# Nanobody design against a DUF3168 domain-containing protein

Target, a DUF3168 domain-containing protein from Actinomycetaceae: MAGRFPDALDAIEHILAGLVATVRWMPAQLDVLPVAHIRRRSGQSPTVTWQRTVRVQVDVYGQDRDATELVAEQVRDRLENHGGPHITPAGVIDRITVDLEPADTPFIADDLSLITLTVSAVCRATH

Starting nanobody: EVQLVESGGGLVQAGGSLRLSCVASGIDISDDVMAWYRQPPGNERDWVATIVGRSTFYADSVKGRFTVSRDNAKNTLYLQMNSLEPEDTATYYCWDVQGNIWGQGTLVTVSS

The site spans target strands carrying R39, D59 and Y61, a loop around M26 to L30, and a largely hydrophobic loop around T105 to L112. The binder's CDR1 and CDR3 meet the strands, CDR2 reaches both loops, and framework residues Y37 and W47 hydrogen-bond to the backbone of target F107 and I108, respectively.

Numbering is sequential along each chain and follows no antibody scheme. All structures and binding effects are computed estimates that await experimental testing. Each step mutates the reference, meaning the best design so far.

## 1. Positions 52 and 55

The mutations are V to F at position 52 and S to N at position 55. Binder V52 rests against target M26 and Y61, while S55 hydrogen-bonds to the backbone of target P27 and A28.

When they are introduced, the predicted complex is far weaker, and neither is kept. No reliable binding mode emerges. The phenyl ring may be too bulky, but its effect cannot be separated from the asparagine's.

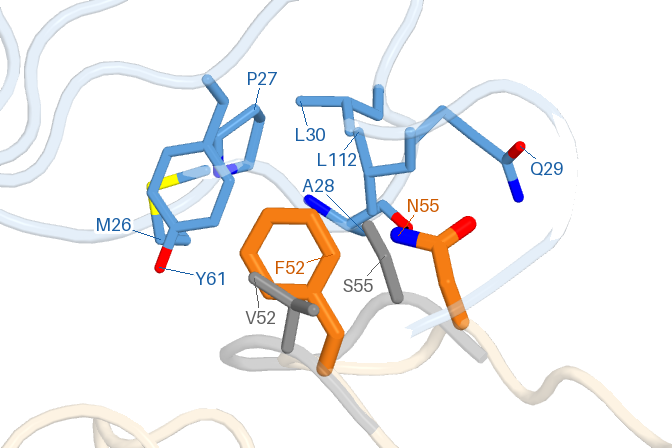
V to F at position 52 and S to N at position 55 near target M26, A28 and Y61, with old side chains gray, new ones orange and target residues blue. Dashes in these pictures mark polar contacts in a single prediction; the text goes by what most predictions agree on, which may be fewer bonds.

## 2. Positions 50 and 57

This step pairs T to S at position 50 with F to I at position 57. Binder T50 touches target I108 and hydrogen-bonds to its backbone; F57 lies against target L30, A109 and L112.

Computationally, this binder compares very unfavorably with the reference and is dropped. Its placement is uncertain. Both mutations trim nonpolar surface from CDR2, which may loosen its fit against the loops.

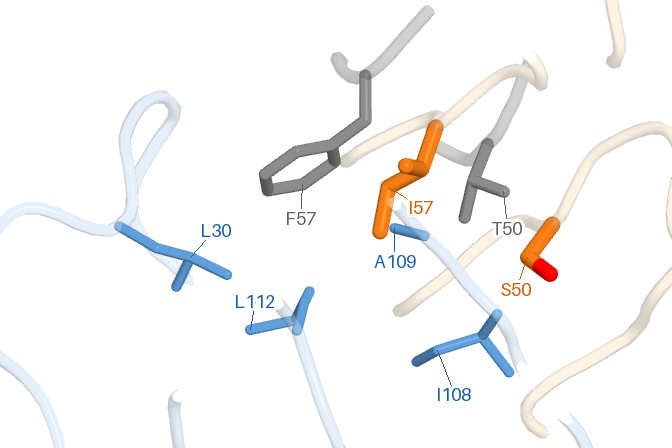
T to S at position 50 and F to I at position 57, with target L30, I108, A109 and L112.

## 3. Positions 31 and 50

D to S at position 31 accompanies T to N at position 50. In CDR1, D31 contacts target R39 through packing and a backbone hydrogen bond, while binder T50 holds target I108.

The pair yields a binder predicted to grip far less firmly, so the reference stands. With no dependable structure, contacts cannot show which mutation is responsible.

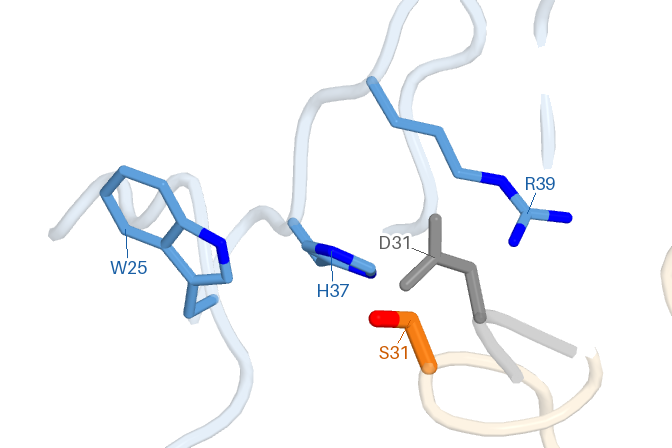
D to S at position 31, with target W25, H37 and R39.

## 4. Positions 50 and 98

The mutations are T to Y at position 50, beside target I108, and Q to F at position 98, where the CDR3 glutamine hydrogen-bonds to target D59.

With both applied, predicted binding is greatly reduced, and they are discarded. The binder finds no convincing position. Tyrosine may crowd the target loop, and a phenylalanine side chain cannot hydrogen-bond to the aspartate.

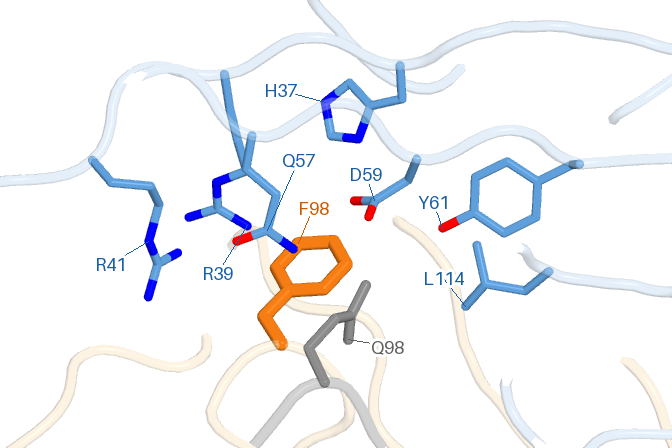
Q to F at position 98, with target R39, Q57, D59 and Y61.

## 5. Positions 57 and 95

F to V at position 57 comes with W to Y at position 95. Binder F57 covers target L30, A109 and L112, and W95 in CDR3 leans on target P106.

These mutations leave the nanobody a much weaker predicted binder, and neither is retained. No trustworthy complex results. Shrinking both aromatic residues plausibly leaves hydrophobic surface uncovered.

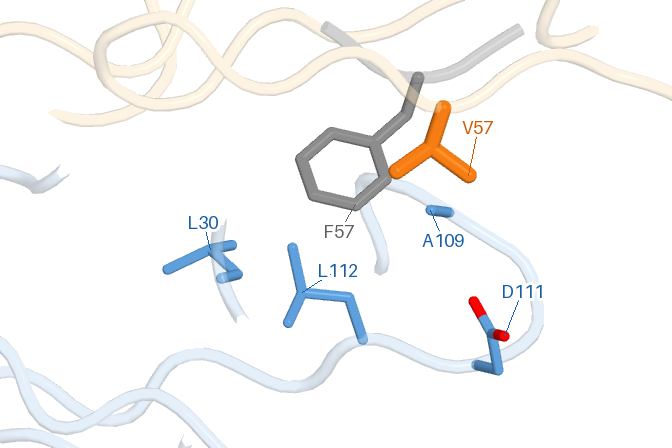
F to V at position 57, with target L30, A109 and L112.

## 6. Position 33

The mutation is V to A at position 33, in CDR1, where valine sits against target Y61.

Its computed effect on binding is positive, and the variant becomes the reference. A33 only grazes target Y61, but binder Q98 now packs against target D59 and L114. Binder S55 loses its hydrogen bond to the backbone of target A28. The smaller side chain may let CDR3 settle closer to the strands.

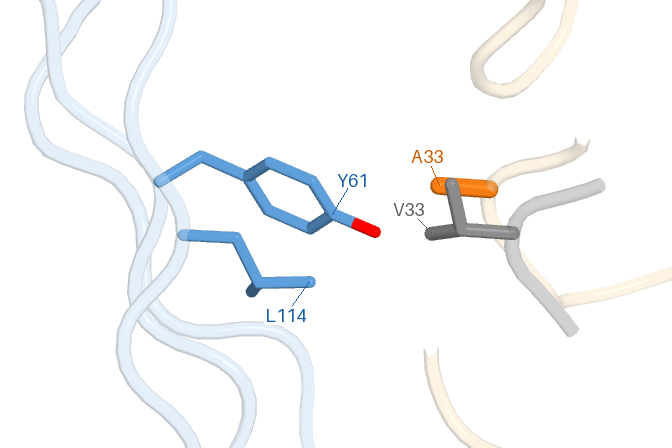
V to A at position 33, with target Y61 and L114.

## 7. Position 52

This step makes V to I at position 52. In the reference, this CDR2 valine contacts target L30 and Y61.

When isoleucine is introduced, the modelled complex is weaker, so valine stays. I52 keeps target Y61 but trades L30 for M26, and binder Q98 loses its packing against target L114. In this setting, the extra carbon may shift the binder enough to disturb contacts elsewhere.

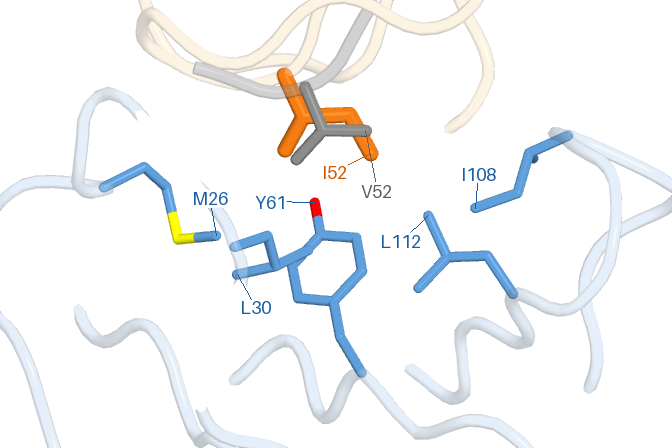
V to I at position 52, with target M26, L30 and Y61.

## 8. Positions 33 and 97

A to S at position 33 is paired with V to G at position 97. Binder A33 skims target Y61, and V97 in CDR3 rests on target T105 and I108.

Computationally, the variant binds less favorably than the reference and is set aside. S33 only brushes target Y61, I108 and L114, and G97 scarcely reaches target L114. Binder Q98 stops packing there, and S55 switches its hydrogen bond from the backbone of target L30 to A28. Lost valine packing is a plausible cause, though serine may contribute.

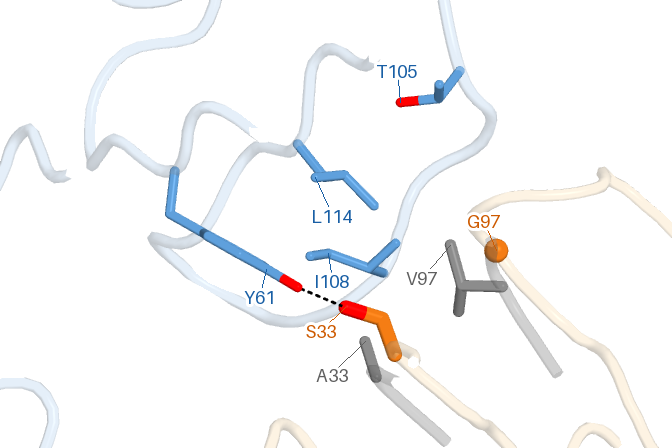
A to S at position 33 and V to G at position 97, with target Y61, T105, I108 and L114.

## 9. Position 97

V to D at position 97 puts a charge where valine touches target T105 and I108.

This yields a binder expected to grip about as firmly, and the reference is unchanged. D97 forms a salt bridge with target R39 and a backbone hydrogen bond to target Q57, but lies near the like charge of target D59, to which binder Q98 no longer hydrogen-bonds. Loop contacts also shift. The gains and costs appear to cancel.

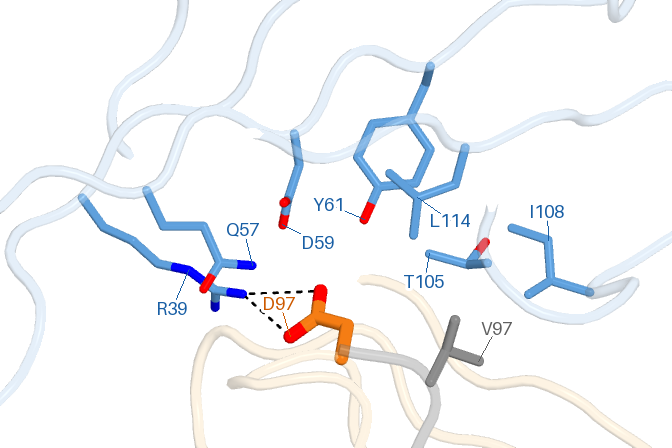
V to D at position 97, with target R39, Q57, D59, T105 and I108.

## 10. Position 31

The mutation is D to V at position 31. In the reference, this CDR1 aspartate lies against target H37.

With valine in place, binding is predicted to be maintained, and the mutation is not adopted. V31 packs against target R39 and hydrogen-bonds to it through its own backbone, suggesting that the negative charge is dispensable here.

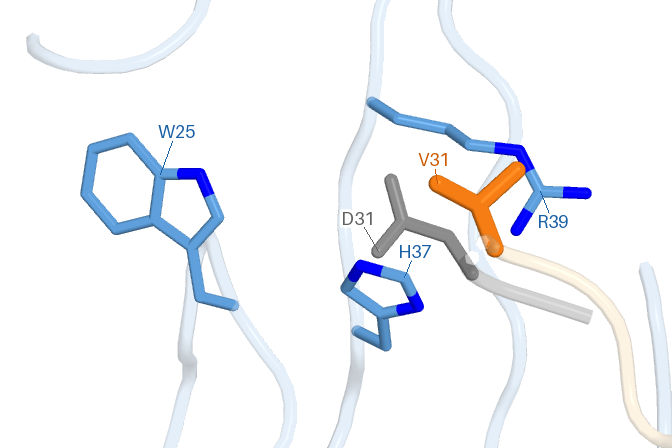
D to V at position 31, with target W25, H37 and R39.

## 11. Positions 31 and 55

D to M at position 31 joins S to M at position 55. Binder D31 touches target H37; S55 touches target L30 and hydrogen-bonds to its backbone.

The pair leaves the nanobody an about equally good predicted binder, so the reference stays. M31 spreads over target W25, H37 and R39, and M55 over target A28, Q29 and L30. The added packing may merely offset the loss of serine's hydrogen bond and of binder V52's contact with target L30.

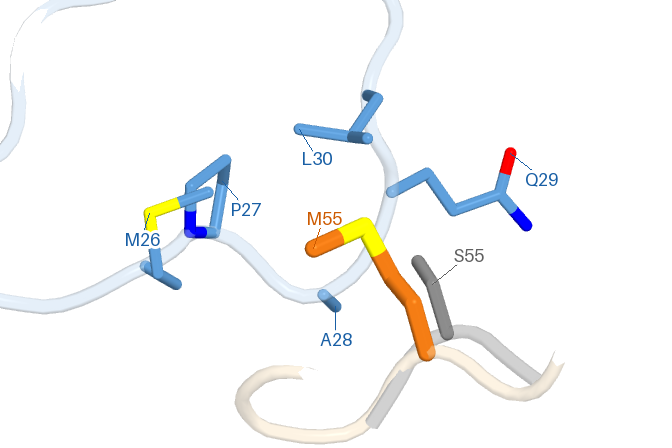
S to M at position 55, with target A28, Q29 and L30.

## 12. Position 32

D to N at position 32 alters the CDR1 residue that forms a salt bridge with target R39.

The computed effect on binding is neutral, and aspartate remains. N32 hydrogen-bonds to the same arginine, so an uncharged polar partner seems sufficient.

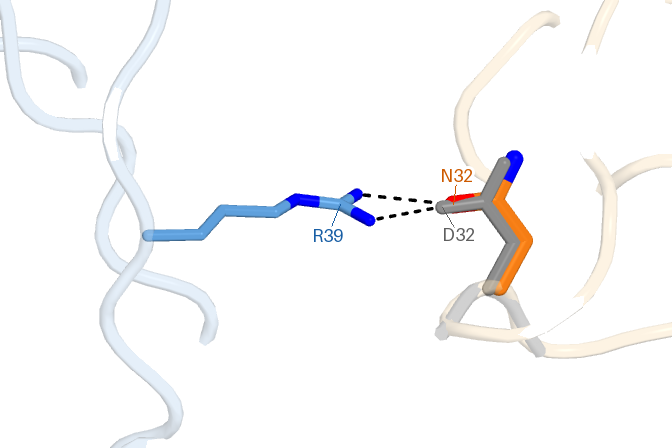
D to N at position 32, with target R39.

## 13. Positions 98 and 99

CDR3 receives Q to N at position 98 and G to N at position 99. Binder Q98 hydrogen-bonds to target D59 and Y61 and packs against D59 and L114; binder G99 has no lasting contact.

When both are introduced, the predicted complex is tighter, making this the reference. N98 keeps the hydrogen bonds and adds one from its backbone to target Q57, while N99 hydrogen-bonds to target R41. Elsewhere, binder D31 gains target W25 and M26, binder A33 settles against target Y61, and binder W47 loses target D110. The wider polar network probably helps, though neither mutation is tested alone.

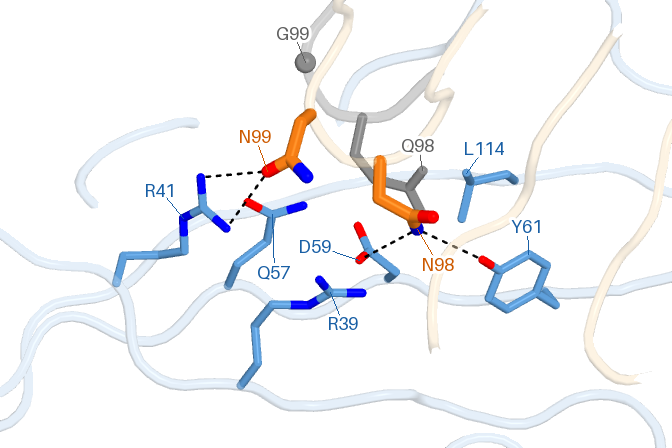
Q to N at position 98 and G to N at position 99, with target R41, Q57, D59 and Y61.

## 14. Positions 57 and 98

The mutations are F to D at position 57 and N to E at position 98. Binder F57 rests on target A109 and L112, and N98 hydrogen-bonds to target Q57, D59 and Y61.

Computationally, the variant binds far less favorably and is rejected. It has no credible bound arrangement. Either charge could be costly, since aspartate would face a hydrophobic patch and glutamate would approach target D59.

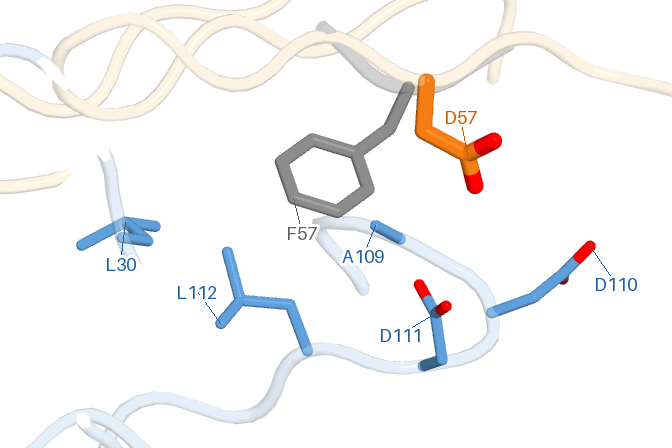
F to D at position 57, laid onto the earlier design's pose, with target L30, A109, D110 and L112.

## 15. Positions 52 and 57

V to T at position 52 accompanies F to I at position 57. Binder V52 contacts target L30 and Y61, and F57 contacts target A109 and L112.

These yield a binder modelled to grip much less firmly, and the reference holds. The complex is poorly defined. Every replacement of F57 fares badly, suggesting that its ring matters, although each comes with another mutation.

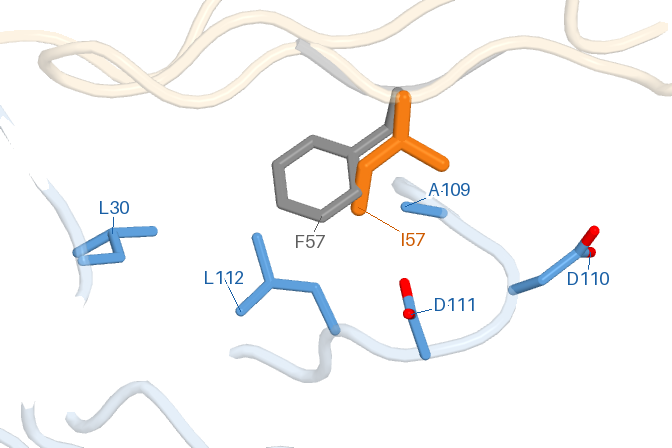
F to I at position 57, laid onto the earlier design's pose, with target L30, A109 and L112.

## 16. Positions 31 and 52

This step combines D to N at position 31 with V to I at position 52. Binder D31 touches target W25 and H37 and hydrogen-bonds to the M26 backbone; binder V52 touches target L30 and Y61.

With both applied, predicted binding is enhanced, and this becomes the reference. N31 keeps its contacts with target W25 and M26 and adds hydrogen bonds to the target's R24 backbone, H37 and, through its own backbone, R39. I52 spans target M26, L30 and Y61. Binder S30 and N98 gain packing against target W25 and R39, respectively, while binder A33 eases off target Y61.

Isoleucine alone is unfavorable in step 7, so the gain may come from asparagine, whose amide can donate hydrogen bonds as aspartate cannot. However, CDR3 has changed since then, and isoleucine may also fit better now.

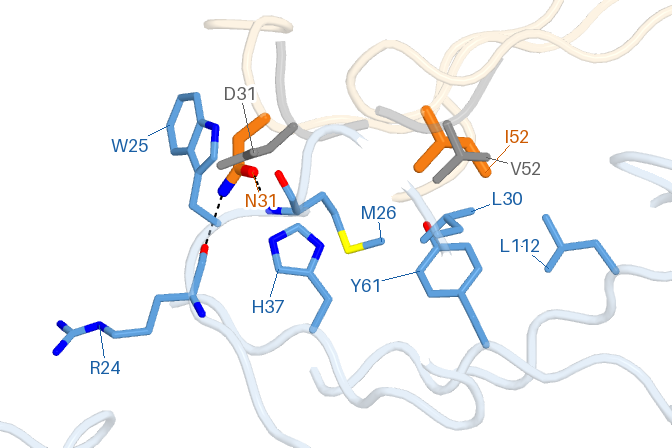
D to N at position 31 and V to I at position 52, with target R24, W25, M26, L30, H37 and Y61.

## 17. Positions 50 and 98

T to Y at position 50 comes with N to Q at position 98. Binder T50 hydrogen-bonds to the backbone of target I108, and N98 to target R39, Q57, D59 and Y61.

The predicted effect on binding is strongly negative, and neither is kept. No reliable structure emerges. Glutamine is tolerated at position 98 in earlier references, so tyrosine is the likelier cause.

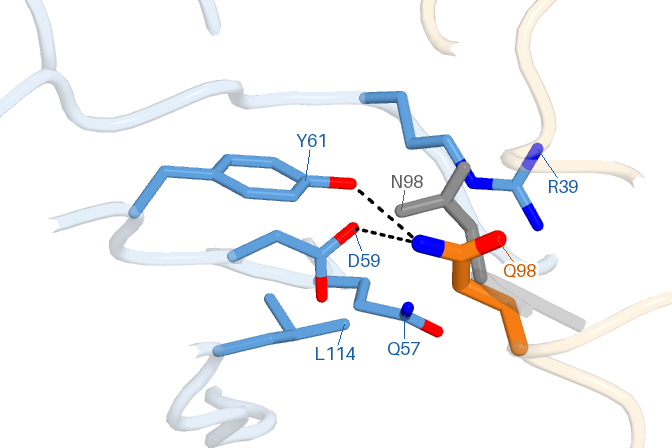
N to Q at position 98, with target R39, Q57, D59 and Y61.

## Best design and what the target favors

The best design comes from step 16 and is predicted to bind far better than the start. Its new residues are N31, A33, I52, N98 and N99.

Final nanobody: EVQLVESGGGLVQAGGSLRLSCVASGIDISNDAMAWYRQPPGNERDWVATIIGRSTFYADSVKGRFTVSRDNAKNTLYLQMNSLEPEDTATYYCWDVNNNIWGQGTLVTVSS

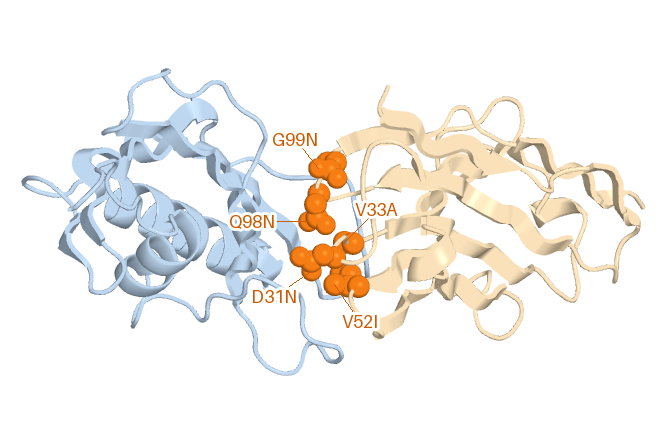
The final complex, with the target pale blue, the binder pale orange and side chains that differ from the start as orange spheres.

Against the target's polar strands, the predictions favor neutral hydrogen-bonding residues: binder N31 toward target H37 and the nearby loop backbone, N98 toward target R39, Q57, D59 and Y61, and N99 toward target R41. Binder position 32 can meet target R39 with aspartate or asparagine, and position 33 prefers alanine to valine.

Against the loops, they favor keeping binder Y37, W47, F57 and W95 aromatic, with T50 at the backbone of target I108. Binder position 52 suits valine or, depending on its surroundings, isoleucine. Position 97 accepts valine or aspartate.

The predictions argue against replacing binder T50 or F57, and against phenylalanine or threonine at position 52, glycine at 97, and phenylalanine or glutamate at 98, although all of these warnings rest on paired mutations.